# Reshaping an antibody against a PRC-barrel protein

We began with an antibody Fv whose heavy chain (HC) and light chain (LC) both rested against a PRC-barrel domain-containing protein from Sorangium cellulosum. Every structure and binding outcome here was computed, and none was measured in an experiment.

The target: MRLTYEQDVRGHSVVDAEGSVIGEVEQLYLDSESMRLAGLRIKLRSEAAEVLGVQHGLFRAGFLDVPAEAIQSLGQAVVLRIQARTLLTPPVSGRPGSPS

The starting design: VH: QVQLVQSGSELKKPGASVKVSCKASEYTYTNYLMNWVKQAPGQGFEWMGWIITSNGVTTYAQGFTGRFVFSLDTSVSTAYLQISSLKAEDTATYYCANTLRGALYYWGQGTTVTVSS VL: DVVMTQTPPSLPVNPGEPASISCRSSQSLDNPYTPTFLHWYLQKPGQSPQLLIYKVSNRFSGVPDRFSGSGSGTDFTLKISWVEAEDVGVYFCSQSSVNSSTFGGGTKLEIK

Backbone model:
Amino acid sequence: MRLTYEQDVRGHSVVDAEGSVIGEVEQLYLDSESMRLAGLRIKLRSEAAEVLGVQHGLFRAGFLDVPAEAIQSLGQAVVLRIQARTLLTPPVSGRPGSPS
Amino acid sequence: QVQLVQSGSELKKPGASVKVSCKASEYTYTNYLMNWVKQAPGQGFEWMGWIITSNGVTTYAQGFTGRFVFSLDTSVSTAYLQISSLKAEDTATYYCANTLRGALYYWGQGTTVTVSS
Amino acid sequence: DVVMTQTPPSLPVNPGEPASISCRSSQSLDNPYTPTFLHWYLQKPGQSPQLLIYKVSNRFSGVPDRFSGSGSGTDFTLKISWVEAEDVGVYFCSQSSVNSSTFGGGTKLEIK
């Protein structure tokens, strides 16, 4: 088992399953109950944010949160097992009381 | 339209080094995976790995982690493949190719390296 | 690693006749969250490879519609509905992932 510090992953490029370089790791999320990696926050490069339809601007970066199960590998580049656009349209069937 | 233009073919002796260049049009300059692919004479292709053109981070395929080094000069939109301690089995044509939509979209014309005593 | 097996290794065809090339992967390429990353390339004599079909069935820009790709799981097919002299060369299938890509051994298409 290899251990990695957050500082060693922050700023690393993120590549999605299509080989698109979408941005870099901004921060890690931990599940406070299990103490396992829950996900990553990705600071999107402006071209990727535009293609994905994520709000951004001259003074405001776009962000994308990636759940841990979507990560294929952590290394000098973080590789996703999914296409980045699939994270923006997850079906939400939240009950109690309201679909959508 | 993207063009990838590679350096000319090389004839080398065993033990020498070679550095193959791959110059890209401006649009591939900063944010793509640039791949290297080997084709031995009369053979199919072996993917060697890639380099991220914006920051030089590399991934090497198994079998290409020793004598093979990818690098960049971003000021001239050029990627490099360096092969050290050349062996006869390194005789091949080497291609650069960029990744788009999961595929190798645009290929260089190839650089033939011949290693002969 | 995913092994890609192409058949036939050589395919002599009369002009105007159809051609079919098979590509089989050692494990399923299906993924519920992504398209299947199975691609076809043509290397004409003395040239670098060129992309023909990406993600099983999508024709690359400028590729005639007589080329079509199909398949799923472990079995994939490239079809040429009408072979022309310019189609001569070696056809390769490939599966890709970010950390690993593999190619079939090639199918040499020749005019009889």
């Amino acid at each position: 088992m290899r251990l990695t510090y957050e500082q060693d992953v922050r700023g690393h490029s993120v590549v999605d399953a299509e080989g698109s370089v979408i941005g870099e790791v901004e921060q890690l999320y931990l599940d406070s109950e299990s103490m396992r990696l829950a996900g990553l926050r990705i600071k999107l490069r402006s071209e990727a944010a535009e293609v994905l339809g994520v709000q951004h601007g001259l003074f405001r970066a776009g962000f994308l949160d990636v759940p841990a199960e979507a990560i294929q590998s952590l290394g000098q580049a973080v590789v996703l097992r999914i296409q980045a656009r699939t994270l923006l349209t997850p079906p939400v069937s939240g009950r109690p009381g309201s679909p959508s | 339209q993207v063009q990838l233009v590679q350096s000319g073919s090389e004839l080398k002796k065993p033990g020498a080094s070679v550095k193959v260049s791959c110059k890209a049009s401006e649009y591939t300059y900063t944010n793509y995976l640039m791949n290297w692919v080997k084709q031995a004479p009369g053979q199919g292709f072996e993917w060697m790995g890639w380099i991220i053109t914006s920051n030089g981070v590399t991934t090497y395929a198994q079998g290409f982690t020793g004598r093979f080094v990818f690098s960049l000069d971003t000021s001239v939109s050029t990627a490099y493949l360096q092969i050290s301690s050349l062996k006869a089995e390194d005789t091949a044509t080497y291609y650069c190719a960029n990744t788009l939509r999961g595929a190798l979209y645009y290929w260089g014309q190839g650089t033939t390296v011949t290693v002969s005593s | 690693d995913v092994v890609m097996t192409q058949t036939p290794p050589s395919l002599p065809v009369n002009p105007g006749e159809p051609a079919s090339i098979s590509c089989r992967s050692s494990q399923s390429l299906d993924n519920p969250y992504t398209p299947t990353f199975l691609h076809w390339y043509l290397q004409k004599p003395g040239q670098s490879p060129q992309l023909l079909i990406y993600k099983v069935s999508n024709r690359f820009s400028g590729v005639p519609d007589r080329f079509s790709g199909s398949g799923s799981g472990t079995d994939f097919t490239l079809k040429i509905s009408w072979v022309e002299a310019e189609d001569v060369g070696v056809y390769f299938c490939s599966q890709s992932s970010v950390n690993s890509s593999t190619f079939g051994g090639g199918t040499k298409l020749e005019i009889k």

Residues are numbered sequentially along each chain, without an antibody numbering scheme. Those marked HC or LC are the binder's, and the rest are the target's.

The chains met around the target loop containing A17, E18 and G19. HC L33 lay over V15, G19 and V21, HC G102 made a backbone hydrogen bond with E18, and LC K55 formed a salt bridge with that same glutamate. LC F37 covered A17 and E18, while LC V98 sat against V15, A17 and V79. Farther out, LC Y33 and LC P35 touched I82 and Q83.

We'll compare each variant with the working design, meaning the best one up to that point.

## 1. HC S54→G + HC T58→P

Modelled with the target, this variant was seemingly no different as a binder. Both changes lay in CDR-H2. HC position 54 had no stable contact as serine or glycine, and the new proline only grazed Q76, so there was probably little to gain or lose. We kept the starting design.

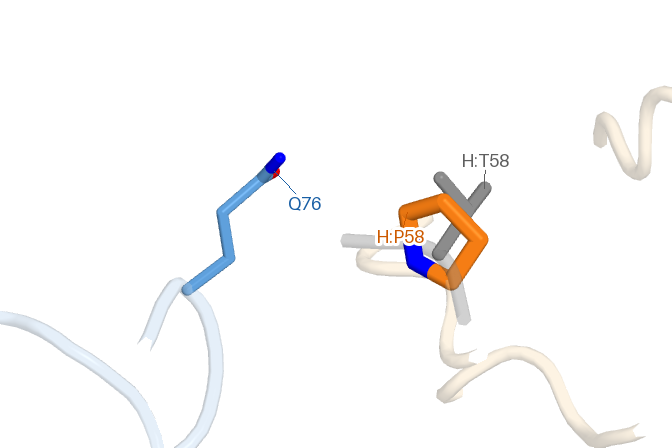
HC T58→P beside Q76, with the old side chain gray, the new one orange and target residues blue, as in all the close-ups. These views use one predicted model apiece and draw its polar contacts as dashes; only those that persist from model to model count as bonds in the text.

## 2. HC L100→Q + LC N99→L

This pair was predicted to be on par with the working design. In CDR-H3, either residue just brushed E18. In CDR-L3, the leucine traded a hydrogen bond to S73 for nonpolar contact with V15 and G19. HC W50 and HC V57 reached A77, but LC V98 left its patch. Gains and losses may have cancelled, and the pair was set aside.

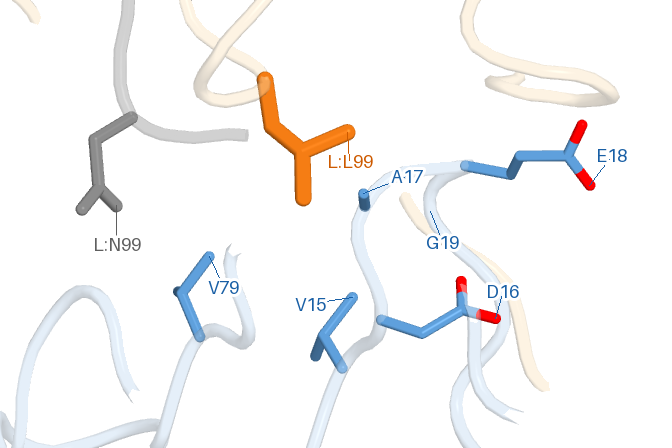
LC N99→L near V15, G19 and V79, with the old binder overlaid on the new pose.

## 3. HC L33→Y + LC P35→G

This variant looked like a far worse binder in the prediction and was dropped. No reliable complex emerged. A bulky tyrosine may have crowded V15, G19 and V21, where the CDR-H1 leucine had fitted. Or glycine may have loosened CDR-L1, where proline had met Q83. We couldn't separate the two.

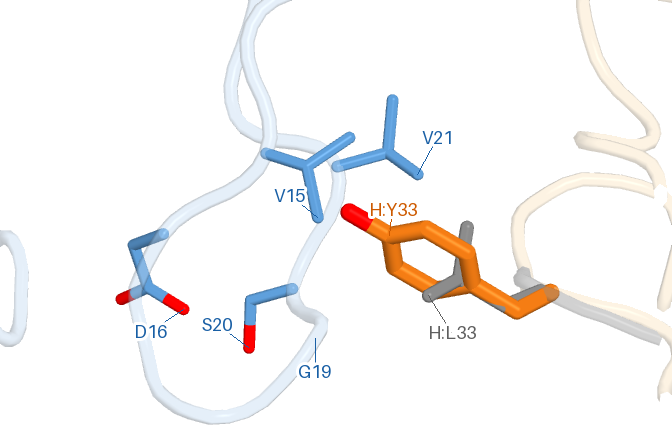
HC L33→Y near V15, G19 and V21, with the variant overlaid on the earlier pose.

## 4. HC I52→L + LC T34→Q

These changes were predicted to preserve affinity. In CDR-H2, leucine met V21 just as isoleucine had. In CDR-L1, glutamine reached farther than threonine, leaning on I82 and Q83 and hydrogen bonding to the backbone of R81 and Q83. Those new bonds brought no clear benefit, so the working design stayed.

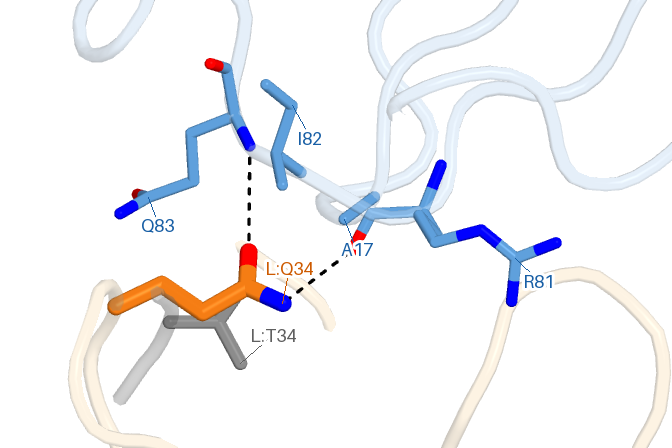
LC T34→Q beside A17, R81, I82 and Q83.

## 5. HC N31→L + HC G102→R

The computed outcome was strongly negative, and we discarded the variant. Its placement was too uncertain to interpret. HC N31, in CDR-H1, had rested against R45, and HC G102 had bonded to E18 backbone to backbone. Arginine might seem a natural partner for glutamate, but so close an approach may leave no room for it. The leucine could also have been responsible.

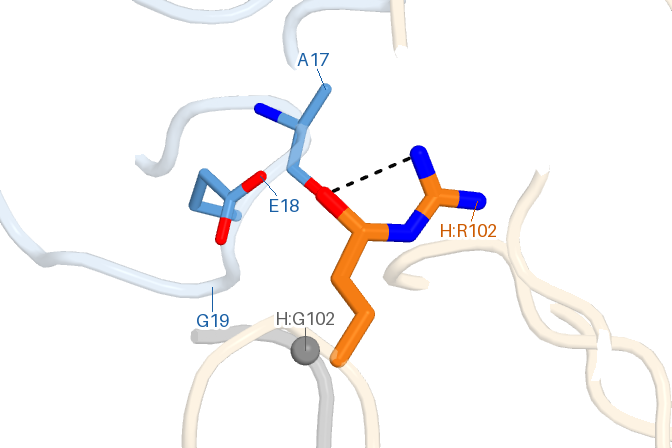
HC G102→R beside A17, E18 and G19.

## 6. HC T99→S + LC N99→S

Introducing these serines sharply lowered predicted affinity, and neither was kept. The model found no convincing arrangement. HC T99 had only skimmed E18 and G19, while LC N99 had hydrogen bonded to S73. Shrinking both may have left the CDR3 loops poorly supported, though the old contacts hardly explained so large a drop.

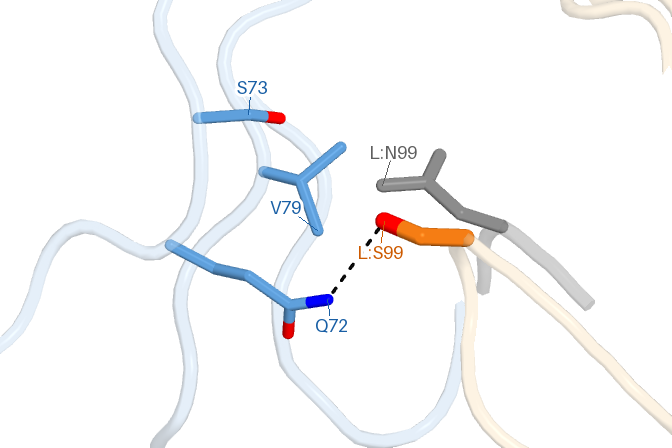
LC N99→S near Q72, S73 and V79.

## 7. HC L33→V + LC N99→L

In the modelled complex, this variant was seemingly a weaker binder, so we left it behind. Valine still touched V15 and G19 but fell short of V21. The LC leucine again moved onto V15 and G19, while LC V98 lost V15 and A17, and LC Y33 lost I82. The shorter HC side chain was a plausible cause, though it had not been changed alone.

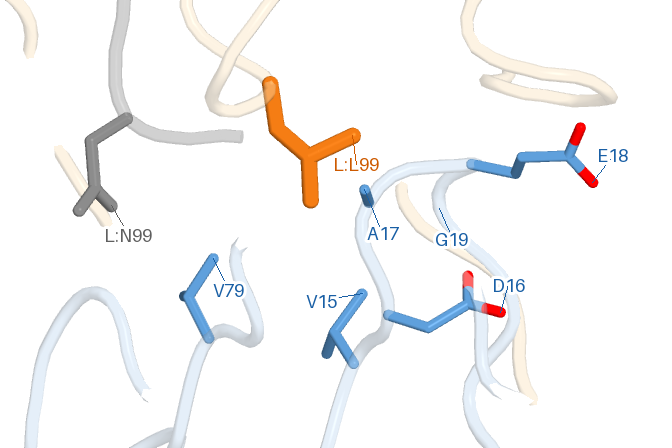
LC N99→L near V15, A17 and G19, with the old binder overlaid on the new pose.

## 8. LC N99→L

Alone, this change was computed to be about level with the working design and was not adopted. Leucine gave up the S73 bond for V15 and G19, and LC V98 shifted toward Q72, apparently one nonpolar side chain replacing another. That pointed to HC L33→V as the costly part of the previous variant.

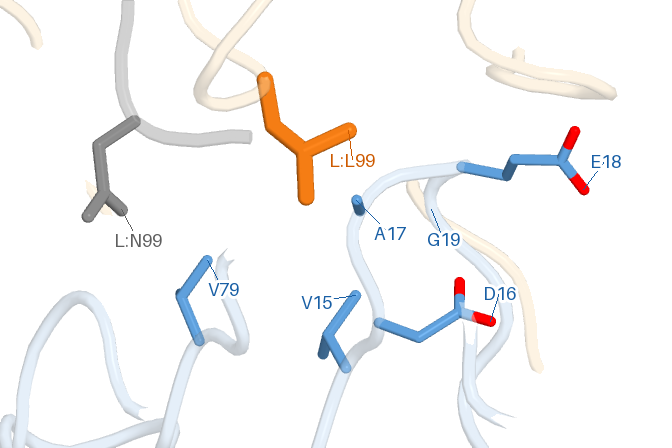
LC N99→L against the stretch from V15 to G19 and V79, with the old binder overlaid on the new pose.

## 9. HC R101→G + LC V98→D

The prediction made this look like a worse binder, and it was dropped. HC position 101 only grazed E18 before and after. Aspartate abandoned the valine's seat on V15, A17 and V79 for Q72, as a charge facing a greasy patch might. The glycine may also have loosened CDR-H3. New contacts from HC W50 and HC V57 did not compensate.

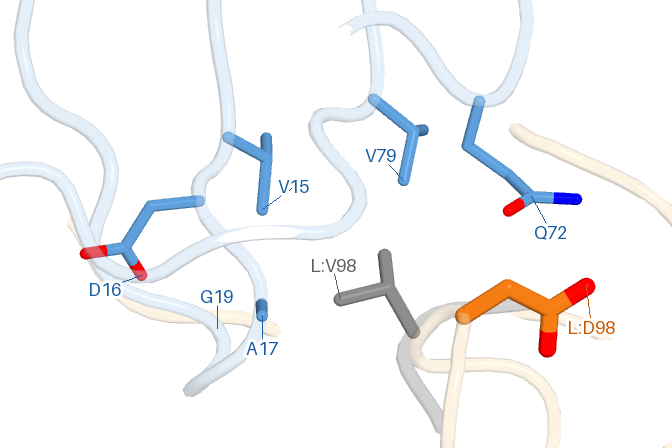
LC V98→D near V15, A17, Q72 and V79.

## 10. LC N31→R + LC P35→D

This CDR-L1 pair was predicted to enhance affinity and became the working design. LC position 31 made no lasting contact either way. But where proline had simply touched Q83, aspartate added hydrogen bonds to it and a salt bridge with R85, which seemingly outweighed having E18's negative charge nearby. LC Y33 also gained T86 and P91, and LC F37 gained Q83. The contacts suggested the aspartate mattered more, although it was never tested alone.

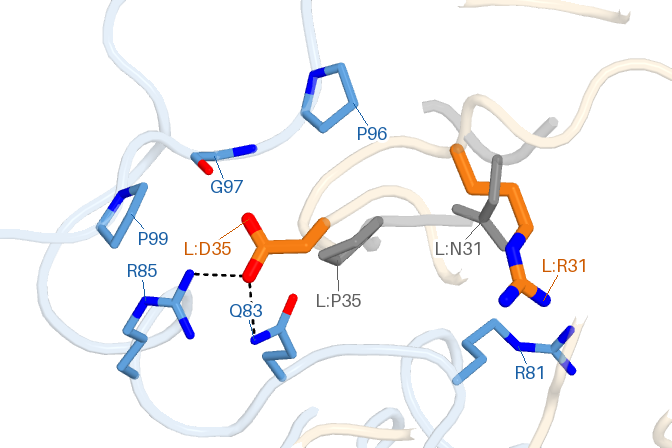
LC P35→D + LC N31→R near R81, Q83 and R85.

## 11. HC L100→Q + LC N99→L

Against the new working design, the computed outcome for this pair was positive, and we carried it forward. The glutamine barely reached E18. LC position 99 moved from V79 to V15 and G19, LC V98 lost its patch, and HC W50 gained A77 and V79. Much the same exchange had been neutral in variant 2. Perhaps the altered CDR-L1 made the difference, but the contacts did not show how.

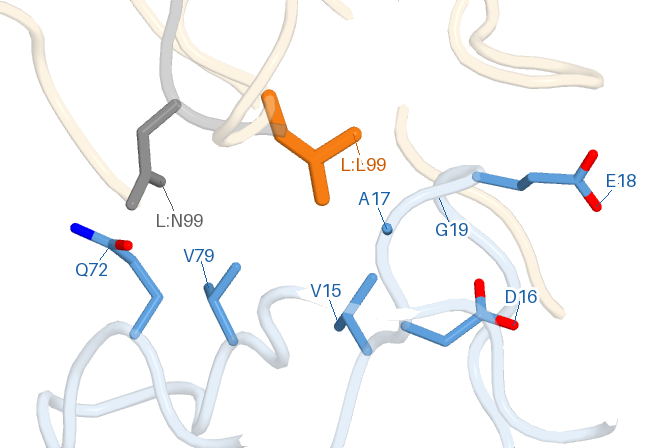
LC N99→L near V15, G19, Q72 and V79.

## 12. LC S97→E

Introducing this glutamate left predicted affinity about the same, and we kept the serine. Neither residue engaged the target from this spot in CDR-L3. LC R31 was no longer close to the similarly charged R81, but that brought no evident gain.

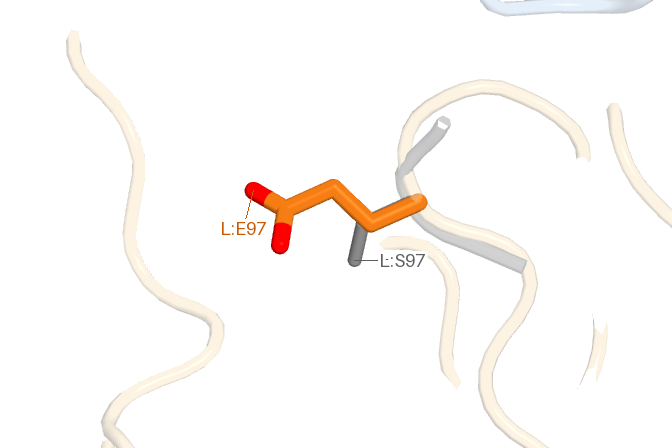
LC S97→E, with no target residue close enough to draw.

## 13. HC V57→L + LC F37→I

Modelled with the target, this variant appeared far weaker and was discarded. It had no dependable binding position. HC V57 had rested on Q76 and A77, and LC F37 had spanned A17, E18 and Q83. Both replacements were still hydrophobic, so shape was the likelier problem, with leucine too long or isoleucine unable to stand in for a flat ring.

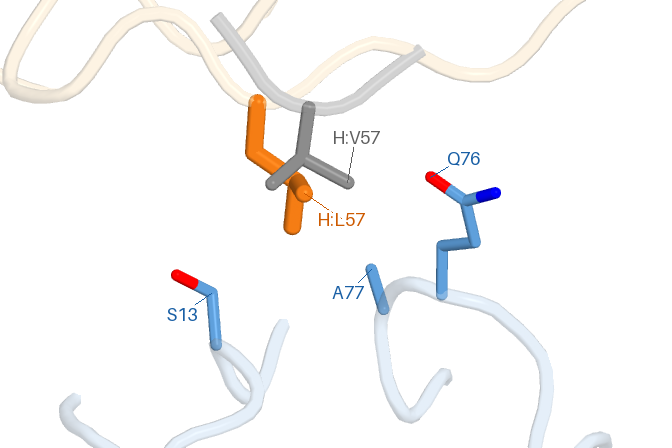
HC V57→L near S13, Q76 and A77.

## 14. HC I52→A + LC D35→Y

This pair was predicted to bind far more poorly than the working design, which we retained. Again, the complex could not be modelled with confidence. Alanine probably could not reach V21 as isoleucine and leucine had, and tyrosine removed the charge that paired with R85 while adding bulk beside Q83. Either could have done the damage.

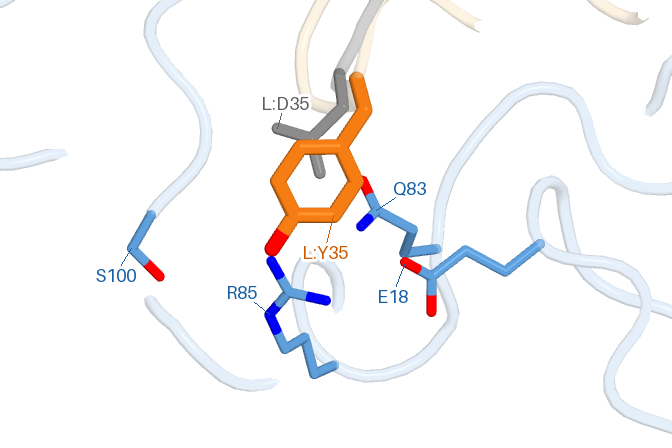
LC D35→Y near E18, Q83 and R85, with the variant overlaid on the earlier pose.

## 15. LC F37→V

This variant looked like a far worse binder in the model, so the phenylalanine stayed. Valine held none of the ring's contacts with A17, E18 and Q83, and LC D35 lost a hydrogen bond to Q83. The ring seemed to bridge two stretches of the target, which could also explain variant 13.

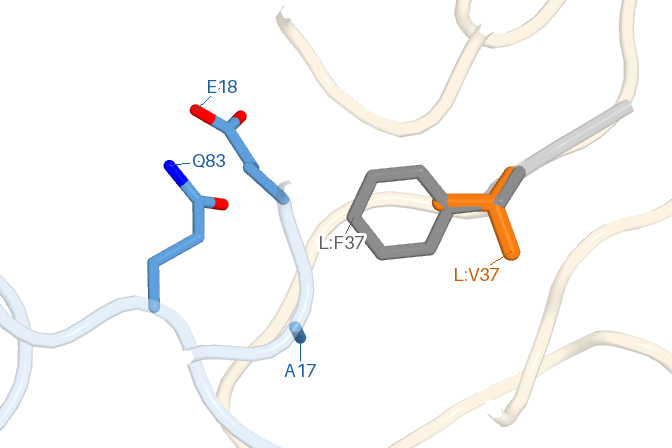
LC F37→V facing A17, E18 and Q83.

## 16. LC S101→K

This change was predicted to enhance affinity and joined the working design. Neither serine nor lysine had a stable target contact here in CDR-L3, so the effect was presumably indirect. HC T99 settled against G19, LC T34 against Q83 and LC K55 against E18, while HC W50 let go of V79 and LC V98 of Q72.

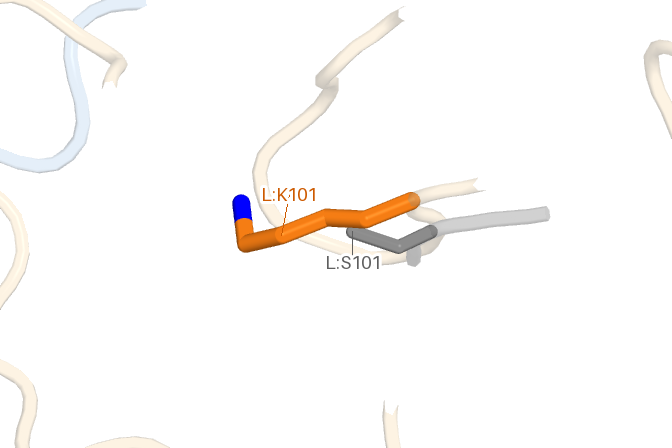
LC S101→K, with no target residue near enough to show.

## 17. LC Y33→E

The computed outcome was negative, and we kept the tyrosine. It had lain across I82, T86 and G97, its backbone bonded to that of Q83. Glutamate was left with a backbone hydrogen bond to T86. The binder shifted, losing contacts at G19, Q83 and V15, which suggested that the ring had helped hold it in place.

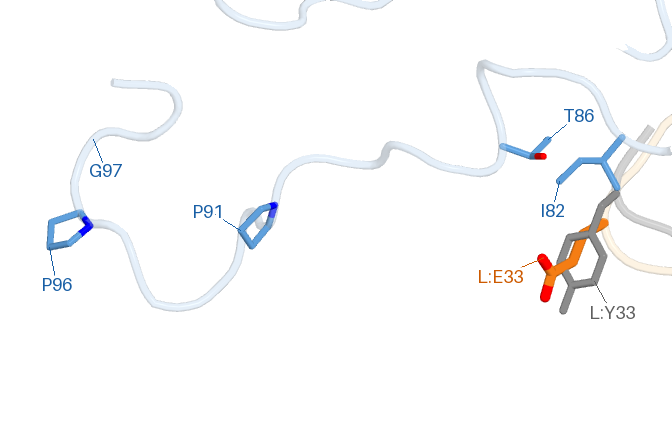
LC Y33→E near I82, T86, P91 and G97.

## What this target wants from a binder

The best design carried HC L100→Q + LC N31→R + LC P35→D + LC N99→L + LC S101→K. It was predicted to bind far better than the start, with a confidently modelled interface.

The final design: VH: QVQLVQSGSELKKPGASVKVSCKASEYTYTNYLMNWVKQAPGQGFEWMGWIITSNGVTTYAQGFTGRFVFSLDTSVSTAYLQISSLKAEDTATYYCANTQRGALYYWGQGTTVTVSS VL: DVVMTQTPPSLPVNPGEPASISCRSSQSLDRPYTDTFLHWYLQKPGQSPQLLIYKVSNRFSGVPDRFSGSGSGTDFTLKISWVEAEDVGVYFCSQSSVLSKTFGGGTKLEIK

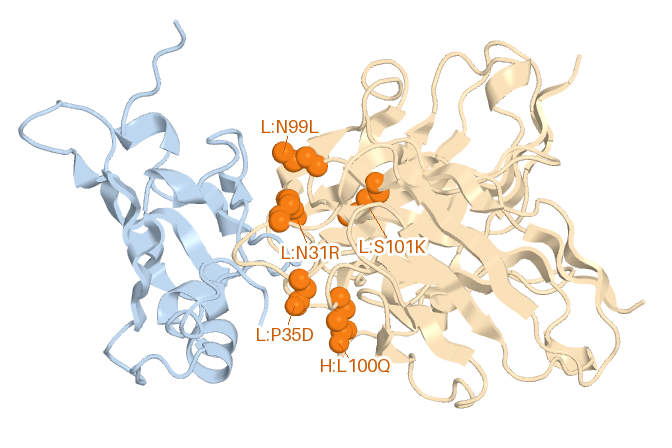
The final complex, with the target pale blue, the binder pale orange and the changed side chains as orange spheres.

So what did the predictions favor? In CDR-L1, they favored aromatic rings at LC 33 and LC 37, one over I82 and T86 and the other spanning A17, E18 and Q83. Between them, an aspartate at LC 35 engaged Q83 and R85. At the central loop, E18 was held by a lysine at LC 55 and the backbone of a glycine at HC 102.

Around V15, they favored medium-sized nonpolar side chains: leucine at HC 33 and valine at LC 98, which in the final model was back on V15, A17 and V79. Leucine at LC 99 ended up against Q72 and V79, but helped only in combination. Lysine at LC 101 helped without a direct contact.

The clearest things to avoid were shrinking LC F37 and replacing LC Y33 with an acid. With less certainty, since these changes came in pairs, the predictions also argued against resizing HC L33, putting a charge at LC 98, and adding bulk at HC 102 or LC 35.